Nanobody design against a Helicobacter methyltransferase

The starting design is a 118-residue nanobody that rests mainly against a helical stretch of its target, a methylated-DNA--protein-cysteine methyltransferase from an unclassified Helicobacter (possibly one domain of it). All structures and outcomes here come from computation, not from measurement.

Target: MHHYFMPTPAGFVIPYIHIIASETGIKSVLLAHQKHLEENPNDLTMACAEALGGYFAGQVFSFDLPLEDEGTPFQKQVWGTLRKIGFGETWSYQDTARAMGLPKHSRAVGGANNKNPILIITPCHRVIGSDGRLVGYGGGIEVKKWLLEHEKKILGLRR

Starting design: QVQLQESGGGLVQAGGSLRLSCAASAAIFSVNSMGWYRQAPGKERAAAAAALIFRSGAAADSVKGRFTISRDNAKNTVYLQMNSLKPEDTAVYYCAALDLSGPFKAYWGQGTQVTVSS

Predicted complex (target, then binder):
């Protein structure tokens, strides 16, 4: 496995993004309070860092990187569905379940959303409660709020 | 002041090849990450361009094995070699430089049109 740590933007709650890749795909993008492992980047960790840097710079709105997210068939279906949620858009957990053809499974969707191994690129931060409240996020509620505010700000500058 | 300049776009038949060039200032070339992006016809503004291939060599699945990136350090230039072109590769192609150390400042070229006819 290859590891790389990139800094987060100013005002971000946690100082590092920890990127893990195999030789063929991105396996993990999670937050880290420190660089707790030796870095050994490869072309994919660096491509991921470049894409995320572009996202933070307001210049990249979608990602086309090879992903190797590991999980159950249901979890992978949820994560694939999340990737349909566009930049600056939000869905409810129920919207996500309906998009999967499983409208009765919104709680299970929430569980899979919280186990997302590839933050930002699989946009679990774009799923919110039907009343608009922020509920659950693998990287923490403050990070979810930051990401949503970032996306709204960037869209406002483009309008 | 121009910090990035793309060239080499044009019209080509399917199956053909093109080589794009991106000349950068020495300051931009030496410290920033550079990559290629594209925005298909009918898509919104250049800022919505999808990442295509990075300086590291990693590439989007849609172009993997067909497109390669290279650099000439003496000329502060990055190249995109595009082979086996398909009509779906028709797009405006952009070179971009990005400061990954934070504050994540990005520099974009003006773009160069590539049109692939069947």
């Amino acid at each position: 496995m290859h590891h790389y740590f990139m800094p987060t933007p100013a005002g971000f709650v946690i100082p590092y993004i920890h990127i893990i890749a195999s030789e063929t795909g991105i396996k993990s993008v999670l937050l880290a309070h420190q660089k707790h492992l030796e870095e050994n980047p490869n072309d994919l960790t660096m491509a991921c860092a470049e894409a995320l840097g572009g996202y933070f710079a307001g210049q990249v709105f979608s990602f086309d990187l090879p992903l190797e997210d590991e999980g159950t068939p249901f979890q992978k279906q949820v994560w694939g569905t999340l990737r349909k949620i566009g930049f600056g858009e939000t869905w409810s957990y129920q919207d996500t379940a309906r998009a999967m053809g499983l409208p009765k499974h919104s709680r299970a969707v929430g569980g899979a959303n919280n186990k997302n191994p590839i933050l930002i690129i699989t946009p679990c931060h774009r799923v919110i409660g039907s009343d608009g409240r922020l509920v659950g996020y693998g990287g923490g509620i403050e990070v979810k709020k930051w990401l949503l505010e970032h996306e709204k700000k960037i869209l406002g500058l483009r309008r | 002041q121009v910090q990035l300049q793309e060239s080499g776009g044009g019209l080509v038949q399917a199956g053909g090849s093109l080589r794009l060039s991106c000349a950068a200032s020495a300051a931009i070339f030496s410290v920033n990450s550079m990559g290629w992006y594209r925005q298909a016809p009918g898509k919104e503004r250049a800022a919505a361009a999808a990442a295509l291939i990075f300086r590291s060599g990693a590439a989007a699945d849609s172009v993997k094995g067909r497109f390669t990136i290279s650099r000439d350090n003496a000329k502060n230039t990055v190249y995109l070699q595009m082979n086996s072109l398909k009509p779906e590769d028709t797009a405006v192609y952009y070179c971009a430089a990005l400061d990954l150390s934070g504050p994540f400042k990005a520099y974009w070229g003006q773009g160069t049109q590539v049109t692939v006819s069947s």

Numbering runs sequentially along each chain, not by an antibody scheme, and mutations are always in the binder. From CDR1, Ser33 hydrogen-bonds to target Glu50, while Phe54 and Ser56 of CDR2 lie along the same helix. In CDR3, Leu98 and Leu100 meet target Gly54 and Glu50, and Phe104 sits between target residues 6–9 and Gly53, Phe56 and Ala57. Binder Ala106 and Trp108 touch target Gln59.

Round 1 tries R55S/S101R, and all told the variant is predicted to bind more strongly. Arg55 only grazes target Glu50, whereas Ser55 hydrogen-bonds to it through both backbone and side chain. Position 101 stays marginal, so the serine is the likelier cause, though it is not tested alone. This becomes the working design.

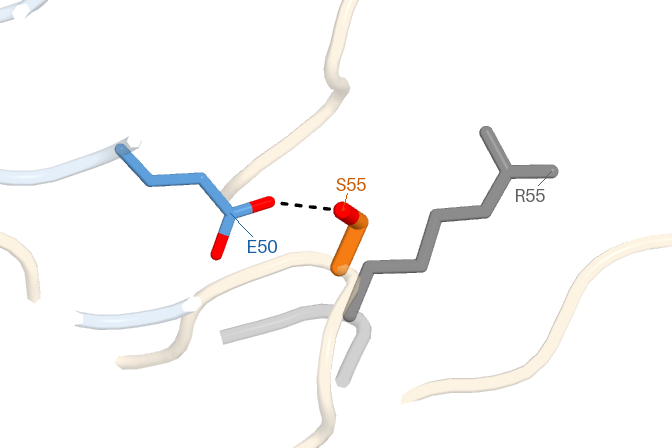
R55S beside target Glu50, with the old side chain gray, the new one orange and target residues blue. Each close-up shows one of several predicted models, with close polar atoms joined by dashes; the description keeps to bonds found in a majority of the models.

Given F54G/L100R/F104E/Y107W in round 2, the binder will likely bind far worse. The variant has no reliable placement on the target. Phe54, Leu100 and Phe104 all supply nonpolar contact in the working design, and exchanging them for glycine and charged residues plausibly removes too much of it.

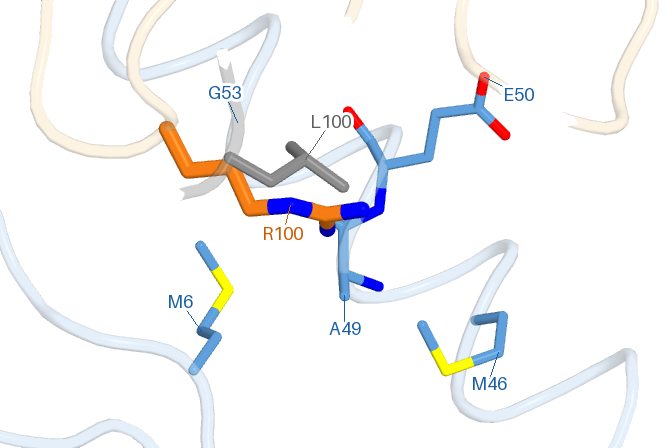
L100R near target Met46, Ala49 and Glu50.

With A96W/F104Q in round 3, the modelled hold loosens sharply, and no dependable pose emerges. Glutamine may be a poor substitute for the ring lodged among target Met6, Pro9 and Phe56. Ala96 has no stable target contact, but tryptophan there could disturb the binder itself.

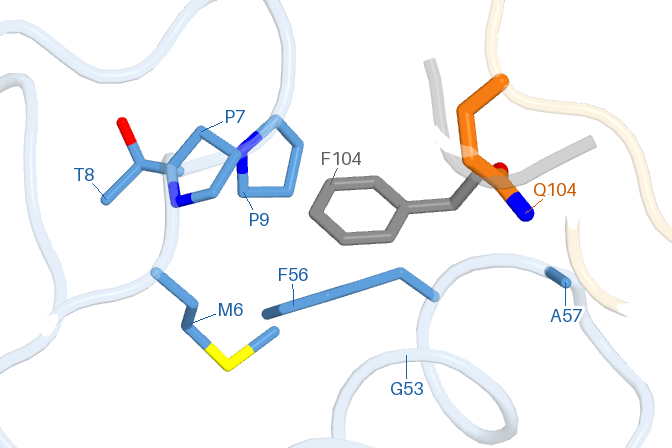
F104Q, laid onto the earlier pose, among target Met6, Pro9 and Phe56.

In round 4, the predicted effect of F54Y/S56T is about neutral. Tyr54 keeps the old ring's contacts and adds target Leu65, while Thr56 sits closer to target Asp43 and Met46. The added contact brings no clear gain, and neither mutation is kept.

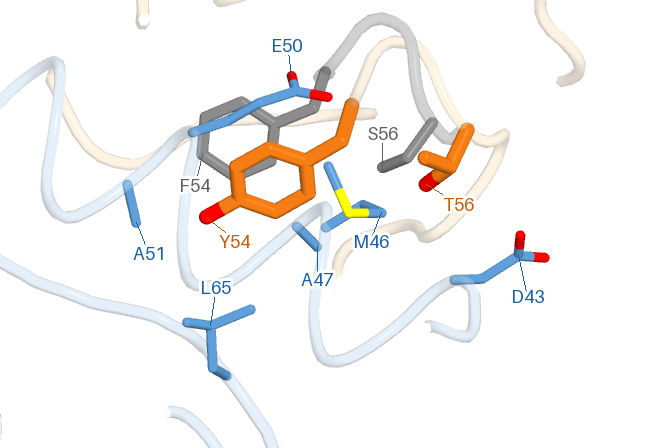
F54Y/S56T with target Asp43, Met46, Glu50 and Leu65.

For S33G/A50H/L98S/R101K in round 5, computed binding strength shrinks greatly, leaving the pose uncertain. Gly33 lacks the hydroxyl that bonds to target Glu50, and Ser98 offers less surface than leucine to target Gly53 and Gly54. Either loss could contribute.

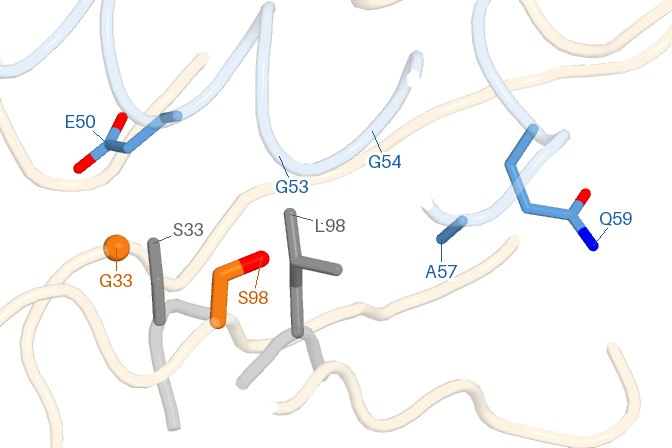
L98S and S33G near target Glu50, Gly53 and Gly54.

Predicted binding for S55F/L98V/L100Y/Y107D in round 6 is far below the working design's, with no trustworthy pose. The variant gives up the Ser55 side-chain bond to target Glu50 and replaces both leucines lying against the helix, so the cause cannot be singled out.

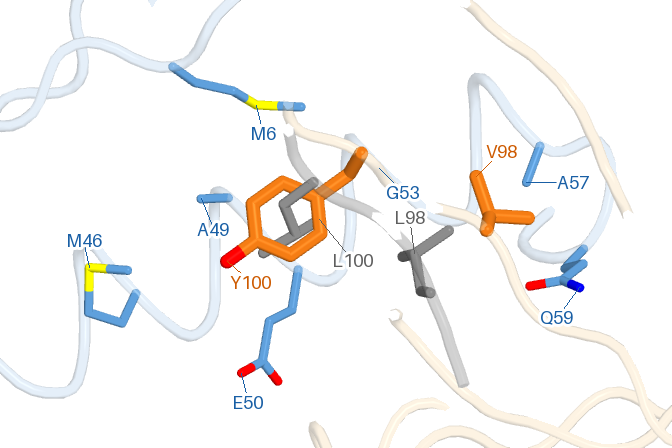
L100Y and L98V near target Ala49, Glu50 and Gly53.

Round 7 tries S55R/A96G/L98P/A106T, which overall is predicted to bind much more weakly. The binder finds no settled position. Proline may distort CDR3 where Leu98 meets the target helix, and the Ser55 hydroxyl is lost as well.

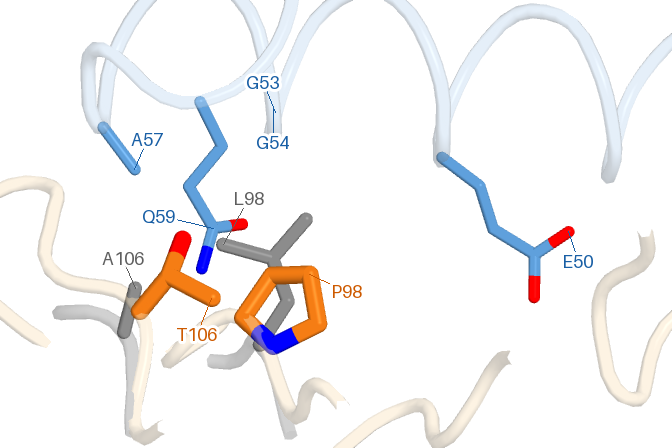
L98P and A106T, laid onto the earlier pose, near target Gly53, Ala57 and Gln59.

If the binder receives S56H/L98Y, as in round 8, it is expected to bind far worse. Its placement is again unresolved. Leu98 lies against target Gly53 and Gly54, where a tyrosine may be too bulky, although His56 could also be responsible.

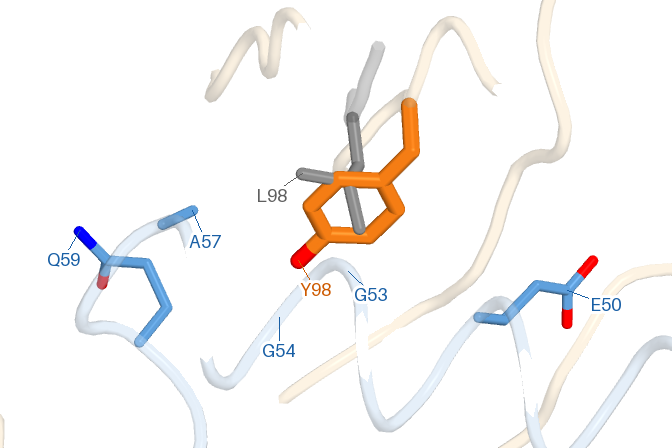
L98Y facing target Glu50, Gly53 and Gly54.

With A50P/L98I in round 9, the predicted hold tightens. Binder Ala50 only brushes target Ser62, but Pro50 rests against target Phe63 and Asp64. Ile98 keeps target Gly53 from the leucine's broader footprint. Elsewhere, binder Ala48 replaces Ala46 against target Phe61, and binder Asp61 is no longer close to the like-charged target Asp64. A better fit to this loop may explain the gain, and both mutations carry forward.

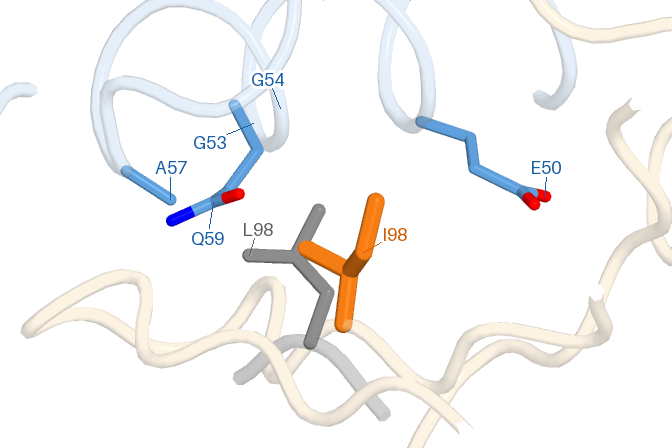
L98I facing target Gly53, Gly54 and Ala57.

In round 10, the computed effect of S55R/S56G/F104Y/K105E is favorable. The pose shifts. In place of the serine's bonds, Arg55 forms a salt bridge with target Glu50 and a hydrogen bond to the Asp43 backbone, previously the partner of binder Ser56. Gly56 pairs backbone to backbone with target Asp64. Tyr104 keeps most of the phenylalanine's contacts and bonds to the backbone of target Pro7, while position 105 has no steady contact before or after.

Binder Ala48 moves to target Leu157 and Arg158, and Pro50 leaves target Phe63 and Asp64. Arg55 made little contact in the starting design, so its value seems to depend on its neighbors and the pose. All four mutations enter the working design.

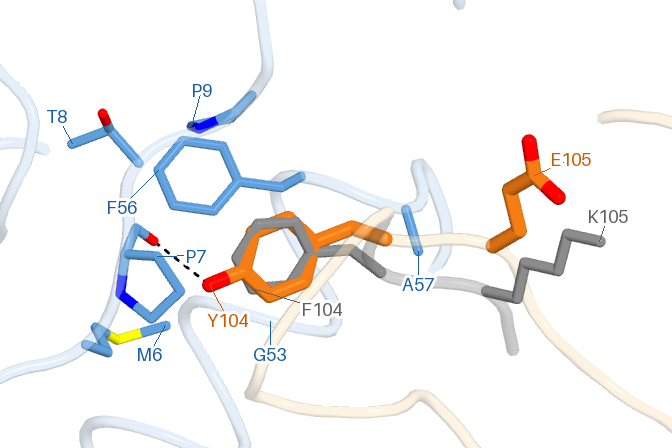
F104Y and K105E, with target Met6, Pro7, Pro9 and Phe56.

For P50A/G56S/G57T/R101S in round 11, predicted binding strength falls steeply. The binder shifts, position 50 lets go of target Phe61, and Ser56 returns to target Asp43. The backbone bonds to target Asp64 and Gln59 both disappear, which suggests that pairing with this loop matters.

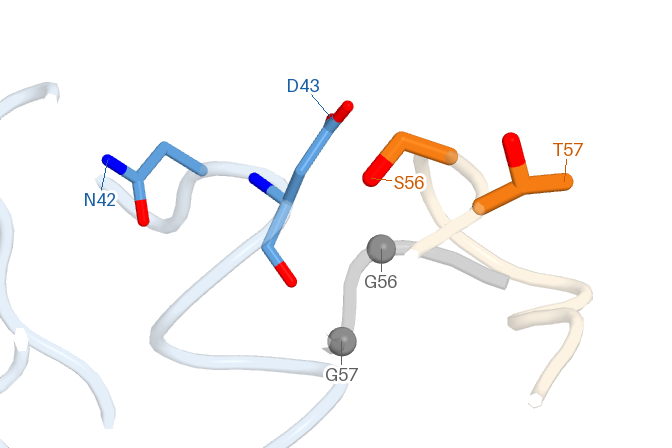
G56S and G57T near target Asn42 and Asp43, with the old binder laid onto the new pose.

Modelled binding for S33A/I98F in round 12 is weaker than for the working design. Ala33 still touches target Glu50 but loses the hydrogen bond to its backbone. Phe98 keeps target Ala57 and loses Gly53, and binder Leu100 and Trp108 also shed contacts, perhaps because the larger ring fits less closely.

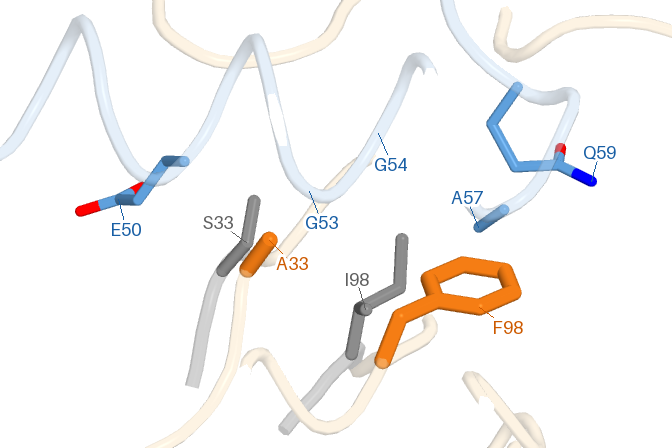
I98F and S33A near target Glu50, Gly53 and Ala57.

Round 13 tries R55W/G57S, and on balance the variant is predicted to bind more weakly. Trp55 still covers target Ala47 and Glu50 but lacks the salt bridge and the bond to target Asp43. A new contact between Ser57 and target Val60 apparently does not compensate.

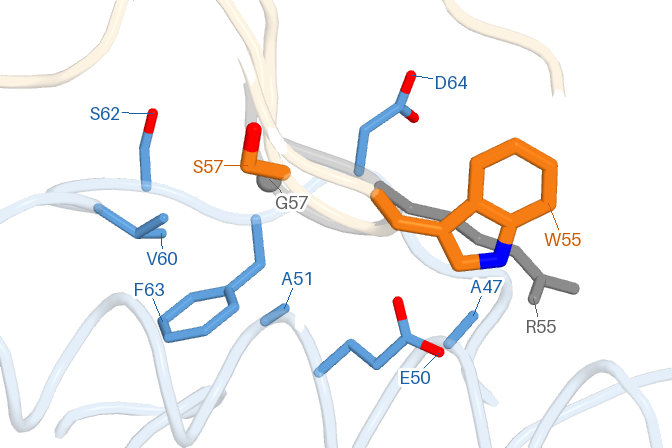
R55W/G57S with target Ala47, Glu50 and Val60.

Given G56Y/I98A in round 14, the binder is expected to bind much worse. Tyr56 keeps the backbone bond to target Asp64 but leans onto target Ala47 and Glu50, seemingly displacing Arg55, which loses target Asp43 and Ala47. Meanwhile, the short Ala98 scarcely reaches target Gly53 and Ala57.

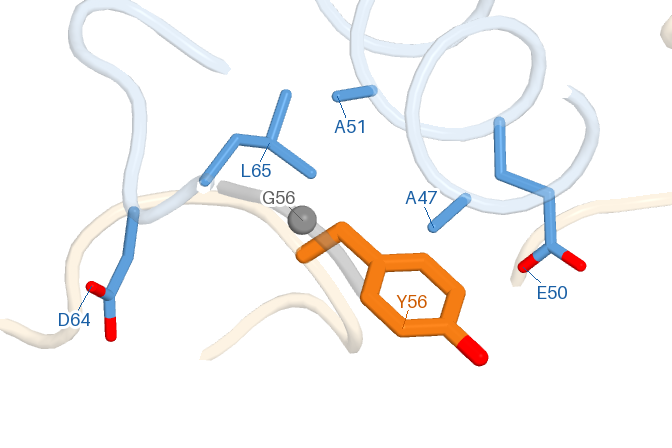
G56Y among target Ala47, Glu50 and Asp64.

With A51N/R55K in round 15, the computed hold loosens greatly. The pose shifts, and Asn51 bonds to target Ser62 where Ala51 paired with the backbone of target Gln59. Lys55 keeps the positive charge yet only skims target Asp43 and Glu50. Charge alone may be insufficient, though Asn51 could equally drive the shift.

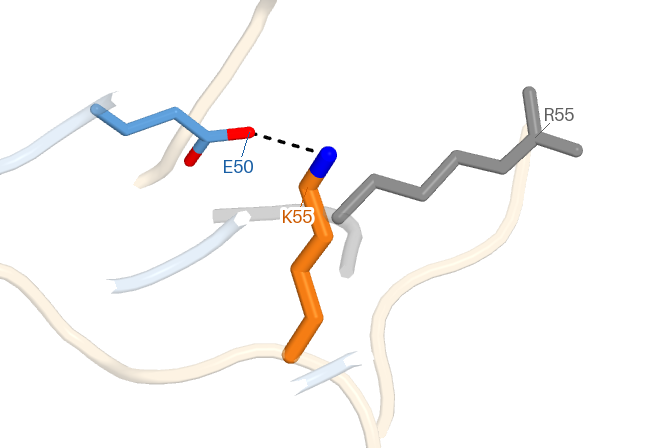
R55K beside target Glu50, with the old binder laid onto the new pose.

In round 16, the predicted effect of P50M/G57Y is strongly detrimental. Met50 lacks the proline's contact with target Phe61, and Tyr57 reaches target Pro66. The binder shifts and its Ala48 leaves target Leu157 and Arg158, suggesting that the close fit along the loop has little room for larger side chains.

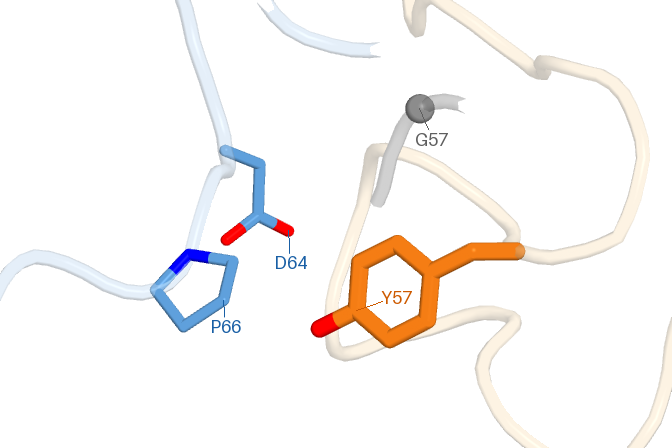
G57Y near target Asp64 and Pro66, with the old binder laid onto the new pose.

For F54P/L100F in round 17, modelled binding strength drops sharply. Pro54 retains target Val60 but loses Gln59, and may strain CDR2. Phe100 trades target Ala49 for Tyr4 and Met46, while binder Ile98 comes away from target Gly53. Either mutation could account for the drop.

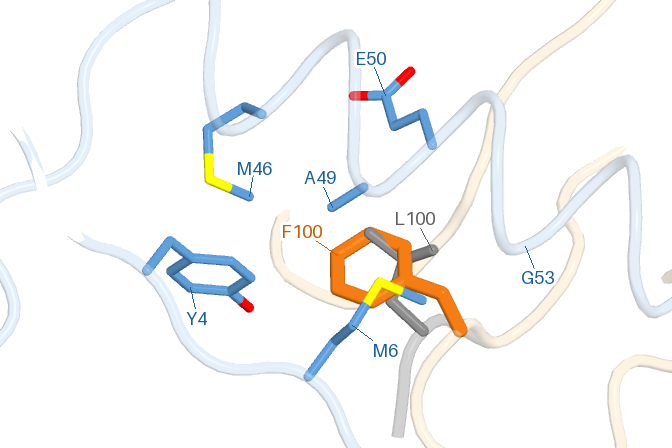
L100F among target Tyr4, Met46, Ala49 and Glu50.

The best design overall comes from round 10. It carries A50P/S56G/L98I/S101R/F104Y/K105E, with position 55 back at its original arginine. It is predicted to bind far better than the start, through a confidently modelled interface.

Final design: QVQLQESGGGLVQAGGSLRLSCAASAAIFSVNSMGWYRQAPGKERAAAAPALIFRGGAAADSVKGRFTISRDNAKNTVYLQMNSLKPEDTAVYYCAAIDLRGPYEAYWGQGTQVTVSS

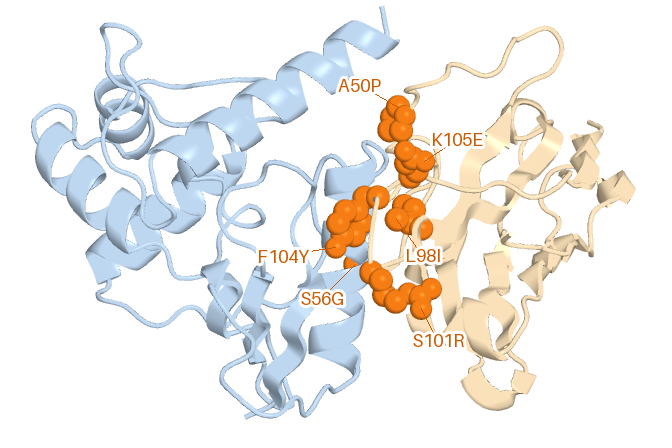
The final complex, with the target pale blue, the binder pale orange and side chains that differ from the start as orange spheres.

The predictions favor a binder that surrounds target Glu50 with polar partners: salt bridges from Arg55 and framework Arg71, and a hydrogen bond from Ser33 to its backbone. In CDR3 they favor an aromatic ring at 104, where tyrosine can also bond to target Pro7, and medium aliphatic side chains at 98 and 100 against the helix's glycine- and alanine-rich face. Along the target loop from Gln59 to Asp64, they favor a compact CDR2 whose Ala51, Gly56 and Ala58 make backbone bonds, supported by Pro50 and an aromatic residue at 54.

They disfavor glutamate or glutamine at binder position 104, tiny or aromatic residues at 98, bulk at 56 and 57, and replacing Arg55 once its salt bridge has formed. Every round combines mutations, so these preferences are inferences about positions acting together.